# Designing a minibinder against a bacterial alpha-1,2-fucosyltransferase

The target is a bacterial alpha-1,2-fucosyltransferase.

Target sequence: MKQIRGMGEYFDDLNEHMDLVHEFIEKITRKEIIENVRPEALKDCIAIHVRLGDYSPEMRVDILWYVNLVREILSIKPAQQFLIFSDGSDEELRELLALPNVRRAFYGNAYADMYAISRCKWVIASDSTFSAWGAFIGERPILFNKRHFKRVYRNSVPEAVLGDSTRIPDEFKTLL

Starting binder: SSIIRQIIDLAELAEIGDDDEVDDLKEALVEIAKSIDSKKAIEYIESALQNDFSERLKELLEEVLEILEEED

Predicted starting complex, target first:
């Protein structure tokens, strides 16, 4: 999975030029990507990005954090649907995939997955700019366990870094 | 500014489409570069052309560079 690299403060400049950035994104998103993703079907799903692949164990977010977060959300809204985007195996994701209303997604390539994330209700992220870009493109609320870069938004879009806590912040609860 | 770099990386990731789409993207990227800092955008694009990008993205960047350099 190709990572957008380099600039730890990247979203600062992007927030000042959001309209131009969003216009460019619309132009680079091929029609067949939109048709395959079917974005209207995703608006009630929560995207979960689990980066495993080339990450060292200390860079990874513990799978149990995602599992416990999903359980907390389901305790509030039992019908909530979740889409898992990951470079890991089904075996590595087994504890997460065993939960109710959780399914794995793949829309053909990394950009298509990023676009799909942008159309979900909100995003539970990895410590990765990939899911942060997905959220930013759609101006979607985003939850991190940890984030090695500066915050994504400079406006009122909800963004939180929870650490090992799995308690849903109140402003995210109101979005369920 | 990192905007030009990130937009180019997104365009590569998106695997930009046919020639008509490339012309629209060219105009949009020129507008972004002028809105931020044309000189810094030129410097980054010159550096980016050394990367292992797709041929279509390289063609786009070369055309953008030509436009920006003519206006600089």
């Amino acid at each position: 999975m190709k990572q957008i690299r380099g600039m730890g403060e990247y979203f600062d400049d992007l927030n000042e030029h959001m309209d131009l950035v969003h216009e460019f994104i619309e132009k680079i998103t091929r029609k067949e990507i939109i048709e395959n993703v079917r974005p209207e079907a995703l608006k009630d799903c929560i995207a979960i990005h689990v980066r495993l692949g080339d990450y060292s164990p200390e860079m990874r977010v513990d799978i149990l954090w995602y599992v416990n977060l999903v359980r907390e959300i389901l305790s509030i809204k039992p019908a909530q649907q979740f889409l898992i985007f990951s470079d890991g195996s089904d075996e590595e994701l087994r504890e997460l995939l065993a939960l109710p209303n959780v399914r794995r997604a793949f829309y053909g390539n990394a950009y298509a997955d990023m676009y799909a994330i942008s159309r979900c209700k909100w995003v539970i992220a990895s410590d990765s700019t990939f899911s942060a870009w997905g959220a930013f493109i759609g101006e979607r609320p985003i939850l991190f366990n940890k984030r090695h870069f500066k915050r994504v938004y400079r406006n009122s879009v909800p963004e939180a870094v929870l650490g090992d806590s799995t308690r849903i912040p109140d402003e995210f609860k109101t979005l369920l | 500014s990192s905007i030009i770099r990130q937009i180019i990386d997104l365009a590569e990731l998106a695997e930009i489409g046919d020639d008509d789409e490339v012309d629209d993207l060219k105009e949009a990227l020129v507008e972004i570069a002028k809105s931020i800092d044309s000189k810094k955008a030129i410097e980054y694009i010159e550096s980016a052309l050394q990367n292992d990008f797709s041929e279509r993205l390289k063609e786009l960047l070369e055309e953008v560079l030509e436009i920006l350099e003519e206006e600089d």

All structures and binding effects described here are computed, not measured.

## The first helix and the loop after it

The first candidate puts tryptophan in place of the binder's Ala14, and predicted affinity is lower. Ala14, at the end of the first helix, rests against the target's Ile28 and Tyr111 while its backbone hydrogen-bonds to target Arg30. With tryptophan, no reliable binding arrangement emerges, perhaps because the ring needs far more room than a methyl group.

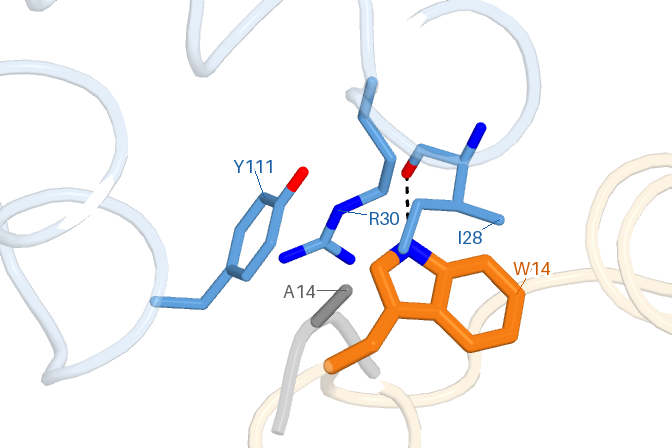
Tryptophan in place of binder Ala14, near target Ile28, Arg30 and Tyr111, with the old side chain gray, the new one orange and target residues blue. The close-ups each come from a single predicted structure, whose polar contacts are dashed; the text goes by what most predictions agree on, which may be fewer bonds.

Next come lysine in place of Gln6, in the first helix, and glutamine in place of Gly17, in the following loop. Predicted affinity is much higher. Gln6 touches and hydrogen-bonds to the target's Trp133. Lys6 instead forms a salt bridge with target Asp13, hydrogen-bonds to the backbone of Tyr10 and lies against Tyr10 and Leu14. Lysine plausibly suits this spot because its greasy stem ends in a positive charge.

Gln17 leans on target Arg30, which glycine only grazes, although binder Glu15 loses its salt bridge to that arginine. Neither replacement can be credited alone, and both enter the best design so far.

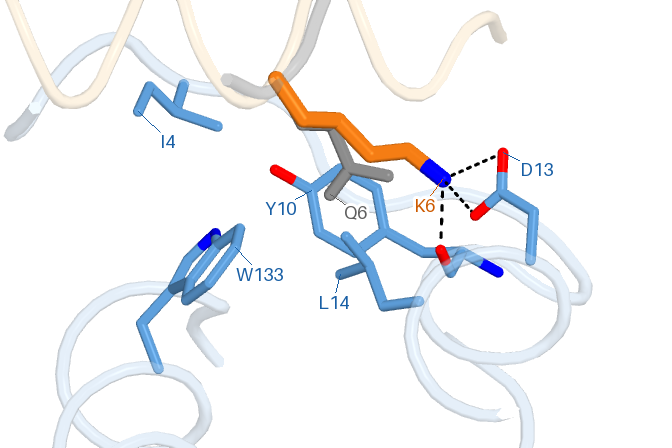
Lysine in place of binder Gln6, with target Ile4, Tyr10, Asp13, Leu14 and Trp133.

Arginine in place of Leu13, together with histidine in place of Ala14, is computed to be strongly unfavorable. Binder Leu13 sits against the target's Ala110 and Tyr111, and Ala14 also meets Tyr111. The candidate has no dependable placement on the target. Larger polar groups may fit this nonpolar patch poorly, though either replacement could be responsible.

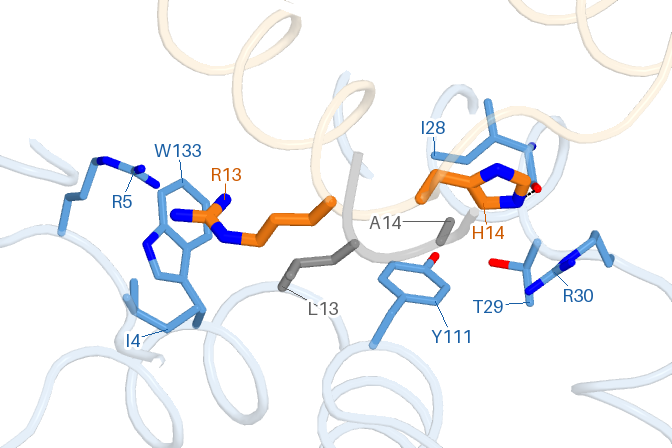
Arginine and histidine in place of binder Leu13 and Ala14, with target residues including Ile28, Arg30 and Tyr111.

With glutamate in place of Ile7 and isoleucine in place of Leu13, predicted affinity is much lower. Binder Ile7 lies against the target's Val21 and Phe24, where a charge would have to shed water for little return. Isoleucine at 13 stays hydrophobic, but branches closer to the backbone and may meet target Tyr111 less well. Both explanations are tentative, since the candidate's position is unresolved.

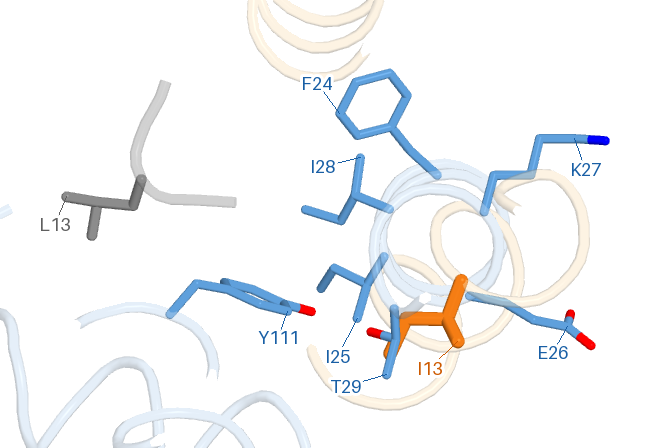
Isoleucine in place of binder Leu13, laid onto the earlier design's pose, with target residues including Phe24, Ile28 and Tyr111.

Glutamine in place of Asp9 and lysine in place of Glu15 also give a far lower predicted affinity. Binder Asp9, in the first helix, has no lasting contact here. Glu15, in the loop, hydrogen-bonds to target Asn109 and, through its backbone, to Arg30. No convincing complex results. Lysine might be repelled by that arginine, but the two replacements cannot be separated.

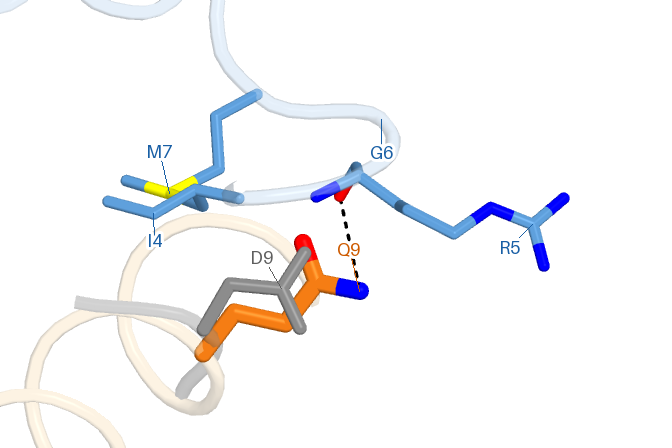
Glutamine in place of binder Asp9, with target Ile4, Arg5, Gly6 and Met7.

## Hydrophobic contacts along both helices

The next candidate has serine in place of Leu13 and threonine in place of Ile36, and is computed to be highly unfavorable. Binder Leu13 covers target Ala110 and Tyr111, while Ile36, in the second helix, touches target His17. Both new side chains are smaller and more polar, so lost hydrophobic contact may explain why no clear binding mode is found.

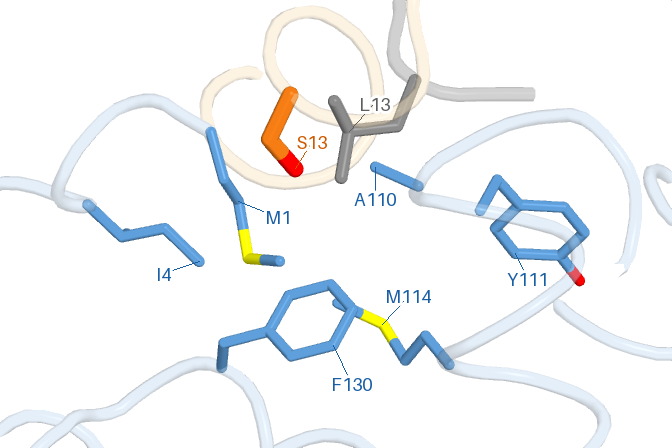
Serine in place of binder Leu13, with target residues including Ala110, Tyr111 and Met114.

Predicted affinity is much lower with isoleucine in place of Leu10 and tyrosine in place of Glu21. Binder Leu10 nestles among the target's Ile25, Met114 and Trp133; isoleucine keeps the latter two but trades Ile25 for Phe24 and Tyr111. In the second helix, Tyr21 gives up glutamate's salt bridge to target Arg30, resting against it and hydrogen-bonding to the Ile28 backbone.

The whole binder shifts. Its Ala11 leaves target Phe24, and its Ala14 loses target Ile28 and Arg30. New contacts elsewhere apparently do not make up for this.

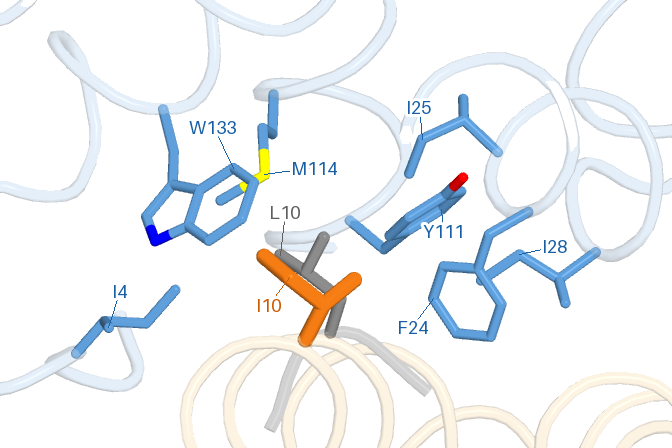
Isoleucine in place of binder Leu10, with target residues including Phe24, Ile25, Met114 and Trp133.

Leucine in place of Ile3, near the start of the first helix, is computed to be unfavorable. Like isoleucine, it touches the target's Leu14 and His17 and keeps a backbone hydrogen bond to Asp13, but it no longer lies against Asp13. So small a difference does not clearly explain the result.

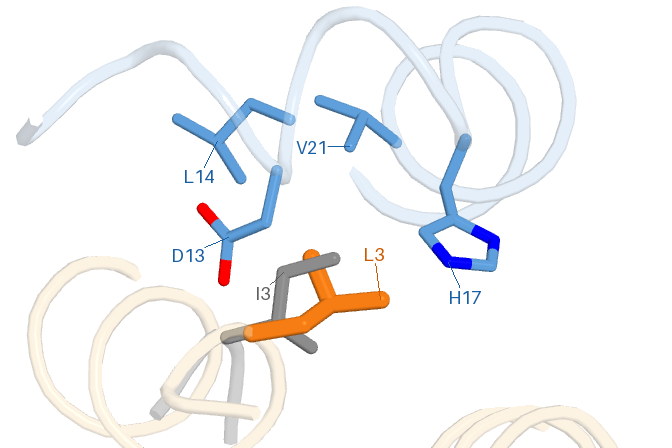
Leucine in place of binder Ile3, with target Asp13, Leu14, His17 and Val21.

Phenylalanine in place of Ala28 gives a much lower predicted affinity. From the second helix, alanine touches only target Lys27, whereas the ring also reaches Leu20, Glu23 and Phe24. Meanwhile, binder Leu10 loses target Ile25, Ala11 loses Phe24 and Leu25 loses Lys27. The ring may wedge its neighbors out of position, so reaching more of the target need not mean fitting it better.

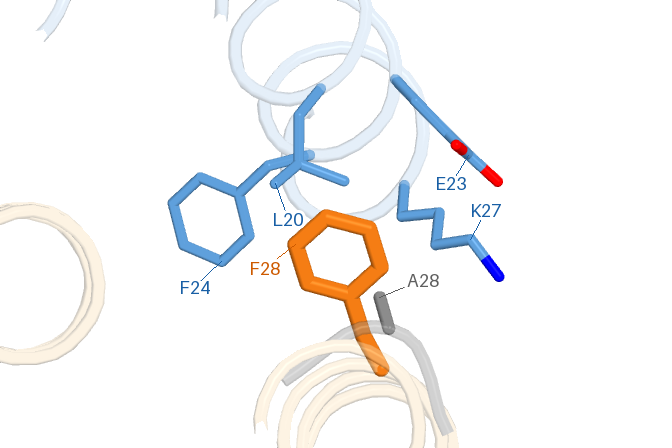
Phenylalanine in place of binder Ala28, with target Leu20, Glu23, Phe24 and Lys27.

## Around the target's Arg30 and Phe24

With glutamine in place of Glu21, predicted affinity is higher. The salt bridge from this binder position to target Arg30 gives way to hydrogen bonds with the backbone of target Lys27 and Ile28. Binder Glu15 now pairs with Arg30, and binder Ile16 settles against Ile28. Unlike glutamate, glutamine can donate hydrogen bonds to backbone carbonyls, and it may also free the arginine for Glu15. The best design so far now includes Gln21.

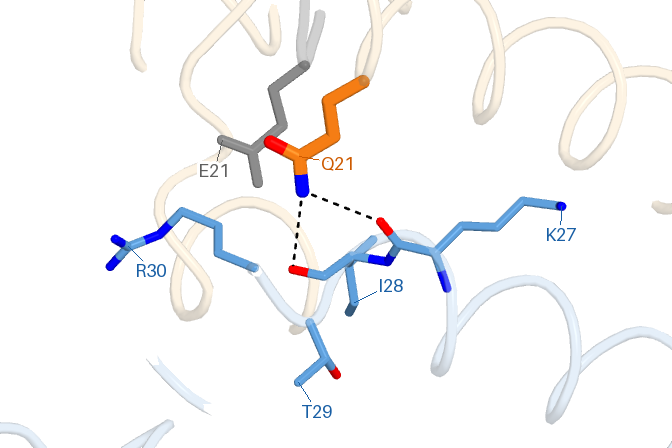
Glutamine in place of binder Glu21, with target Lys27, Ile28, Thr29 and Arg30.

Methionine in place of Ile7, combined with glutamate in place of Gln21, is computed to be unfavorable. In this comparison binder Ile7 touches just target Phe24, and methionine adds Val21. Glu21 recovers its salt bridge to target Arg30, but the bonds to the target backbone and the binder's Glu15 salt bridge disappear. Since this undoes the previous gain, glutamate is the likelier cause.

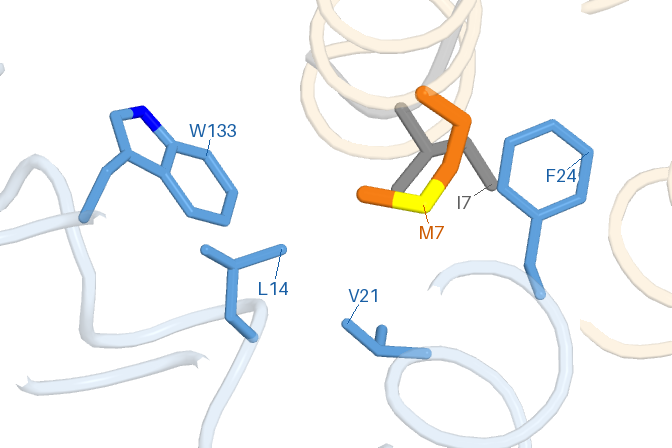
Methionine in place of binder Ile7, with target Leu14, Val21, Phe24 and Trp133.

Valine in place of Ile32 and tyrosine in place of Phe53 leave predicted affinity far lower. Binder Ile32, in the second helix, rests on the target's Leu20 and Phe24, while the shorter valine only brushes Leu20. The binder's loop also loses its Glu15 salt bridge and the packing of Ile16 and Gln17. Position 53, in a later loop, makes no consistent contact with either side chain, so suspicion falls on valine.

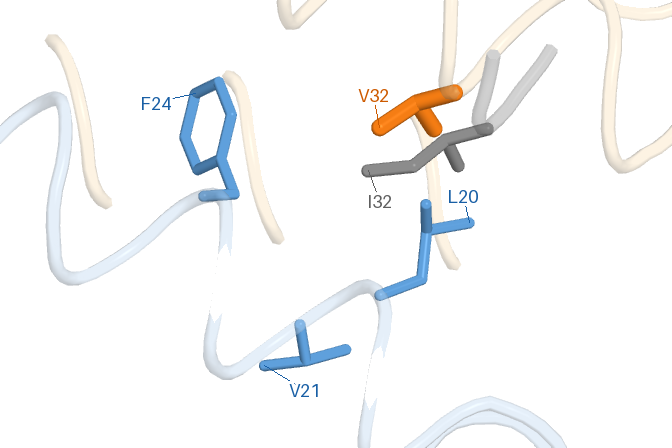
Valine in place of binder Ile32, with target Leu20, Val21 and Phe24.

Methionine in place of Ile7, now with alanine in place of Ser35, is computed to be favorable. Binder Met7 again spans target Val21 and Phe24. Binder Lys6 gains target Trp133, and binder Ala28 moves from Lys27 to Phe24. Position 35 scarcely touches target His17 and Leu20 before or after, though alanine generally stabilizes helices better than serine. Flexible methionine may fill the hydrophobic surface better, but its share is not isolated. Both replacements join the best design so far.

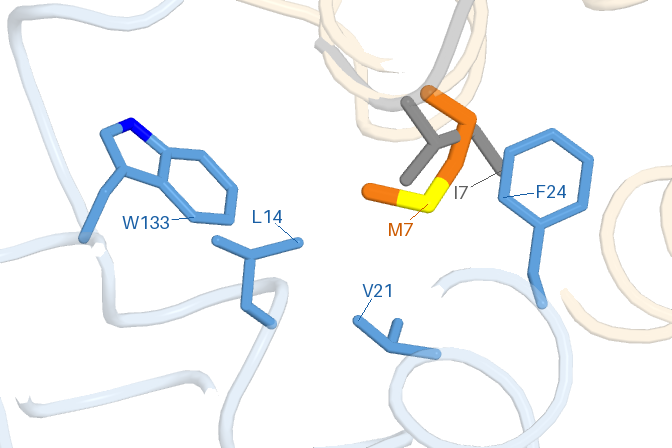
Methionine in place of binder Ile7, shown beside target Leu14, Val21, Phe24 and Trp133.

On this updated design, valine in place of Ile32 with tyrosine in place of Phe53 again makes predicted affinity much lower. Valine loses target Phe24 and hardly reaches Leu20, and Tyr53 still has no lasting contact. Binder Met7 gains target Trp133, but binder Lys6, Leu10 and Ala11 lose Trp133, Ile25 and Phe24, respectively. Ile32 may therefore help seat both helices.

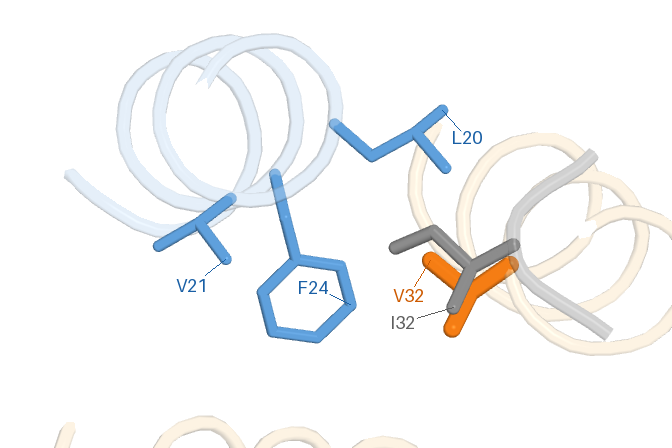
Valine in place of binder Ile32, shown beside target Leu20, Val21 and Phe24.

## The edges of the interface

Aspartate in place of Glu12, with tyrosine in place of Phe53, leaves predicted affinity about the same, and neither is kept. In the first helix, Asp12 forms a salt bridge with target Lys2 that glutamate lacks; such exposed pairs often add little because water competes for both charges. Binder Tyr53 still makes no steady contact, and its apparent harmlessness points further toward Val32 in the earlier losses.

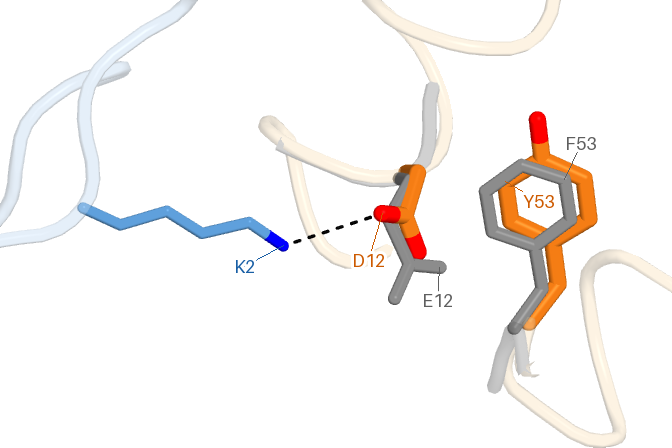
Aspartate and tyrosine in place of binder Glu12 and Phe53, with target Lys2.

Leucine in place of Ile3 is computed to be roughly neutral this time. It retains target Asp13, Leu14 and His17, adding Val21 and a backbone hydrogen bond to Asp13, while binder Ala28 loses target Phe24. These changes may offset each other, and Ile3 stays.

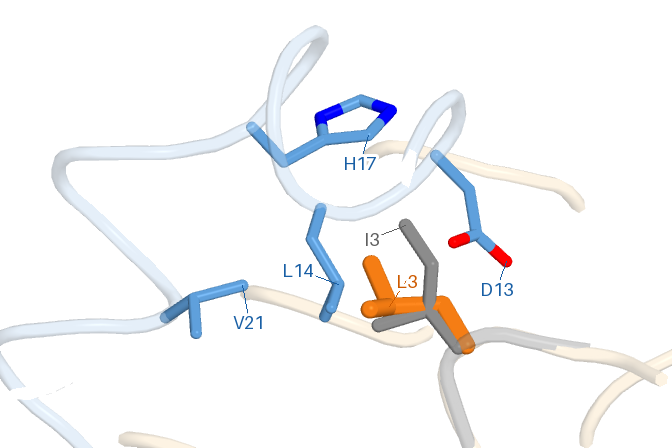
Leucine in place of binder Ile3, shown beside target Asp13, Leu14, His17 and Val21.

## The whole interface

The overall best design carries Lys6, Met7, Gln17, Gln21 and Ala35. Its interface is confidently modelled, and its predicted affinity is much higher than that of the starting binder.

Final binder: SSIIRKMIDLAELAEIQDDDQVDDLKEALVEIAKAIDSKKAIEYIESALQNDFSERLKELLEEVLEILEEED

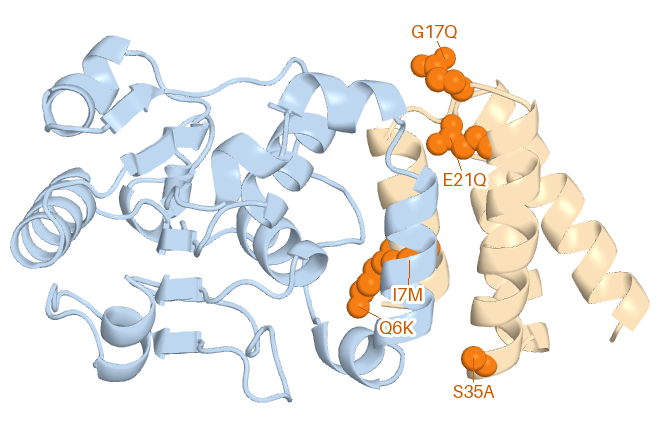
The final complex, with the target pale blue, the binder pale orange and side chains that differ from the start as orange spheres.

The predictions favor a closely fitted hydrophobic center. Binder Met7, Ala11, Leu25, Leu29 and Ile32 gather around target Phe24, while binder Leu10 meets Ile25 and Trp133, and Leu13 meets Tyr111. Binder positions 14 and 28 do better with alanine than with the rings tried, and isoleucine is at least as good as leucine at 3.

Around that center, they favor polar side chains with specific partners: binder Lys6 for target Asp13, Glu15 and Gln17 for Arg30, and neutral Gln21 for the backbone of Lys27 and Ile28. They argue against bulk at 14 or 28 and glutamate at 21. Less certainly, because the replacements come in pairs, they discourage shortening Ile32, replacing Leu10 or Leu13, placing a charge at 7 and reversing the charge at 15.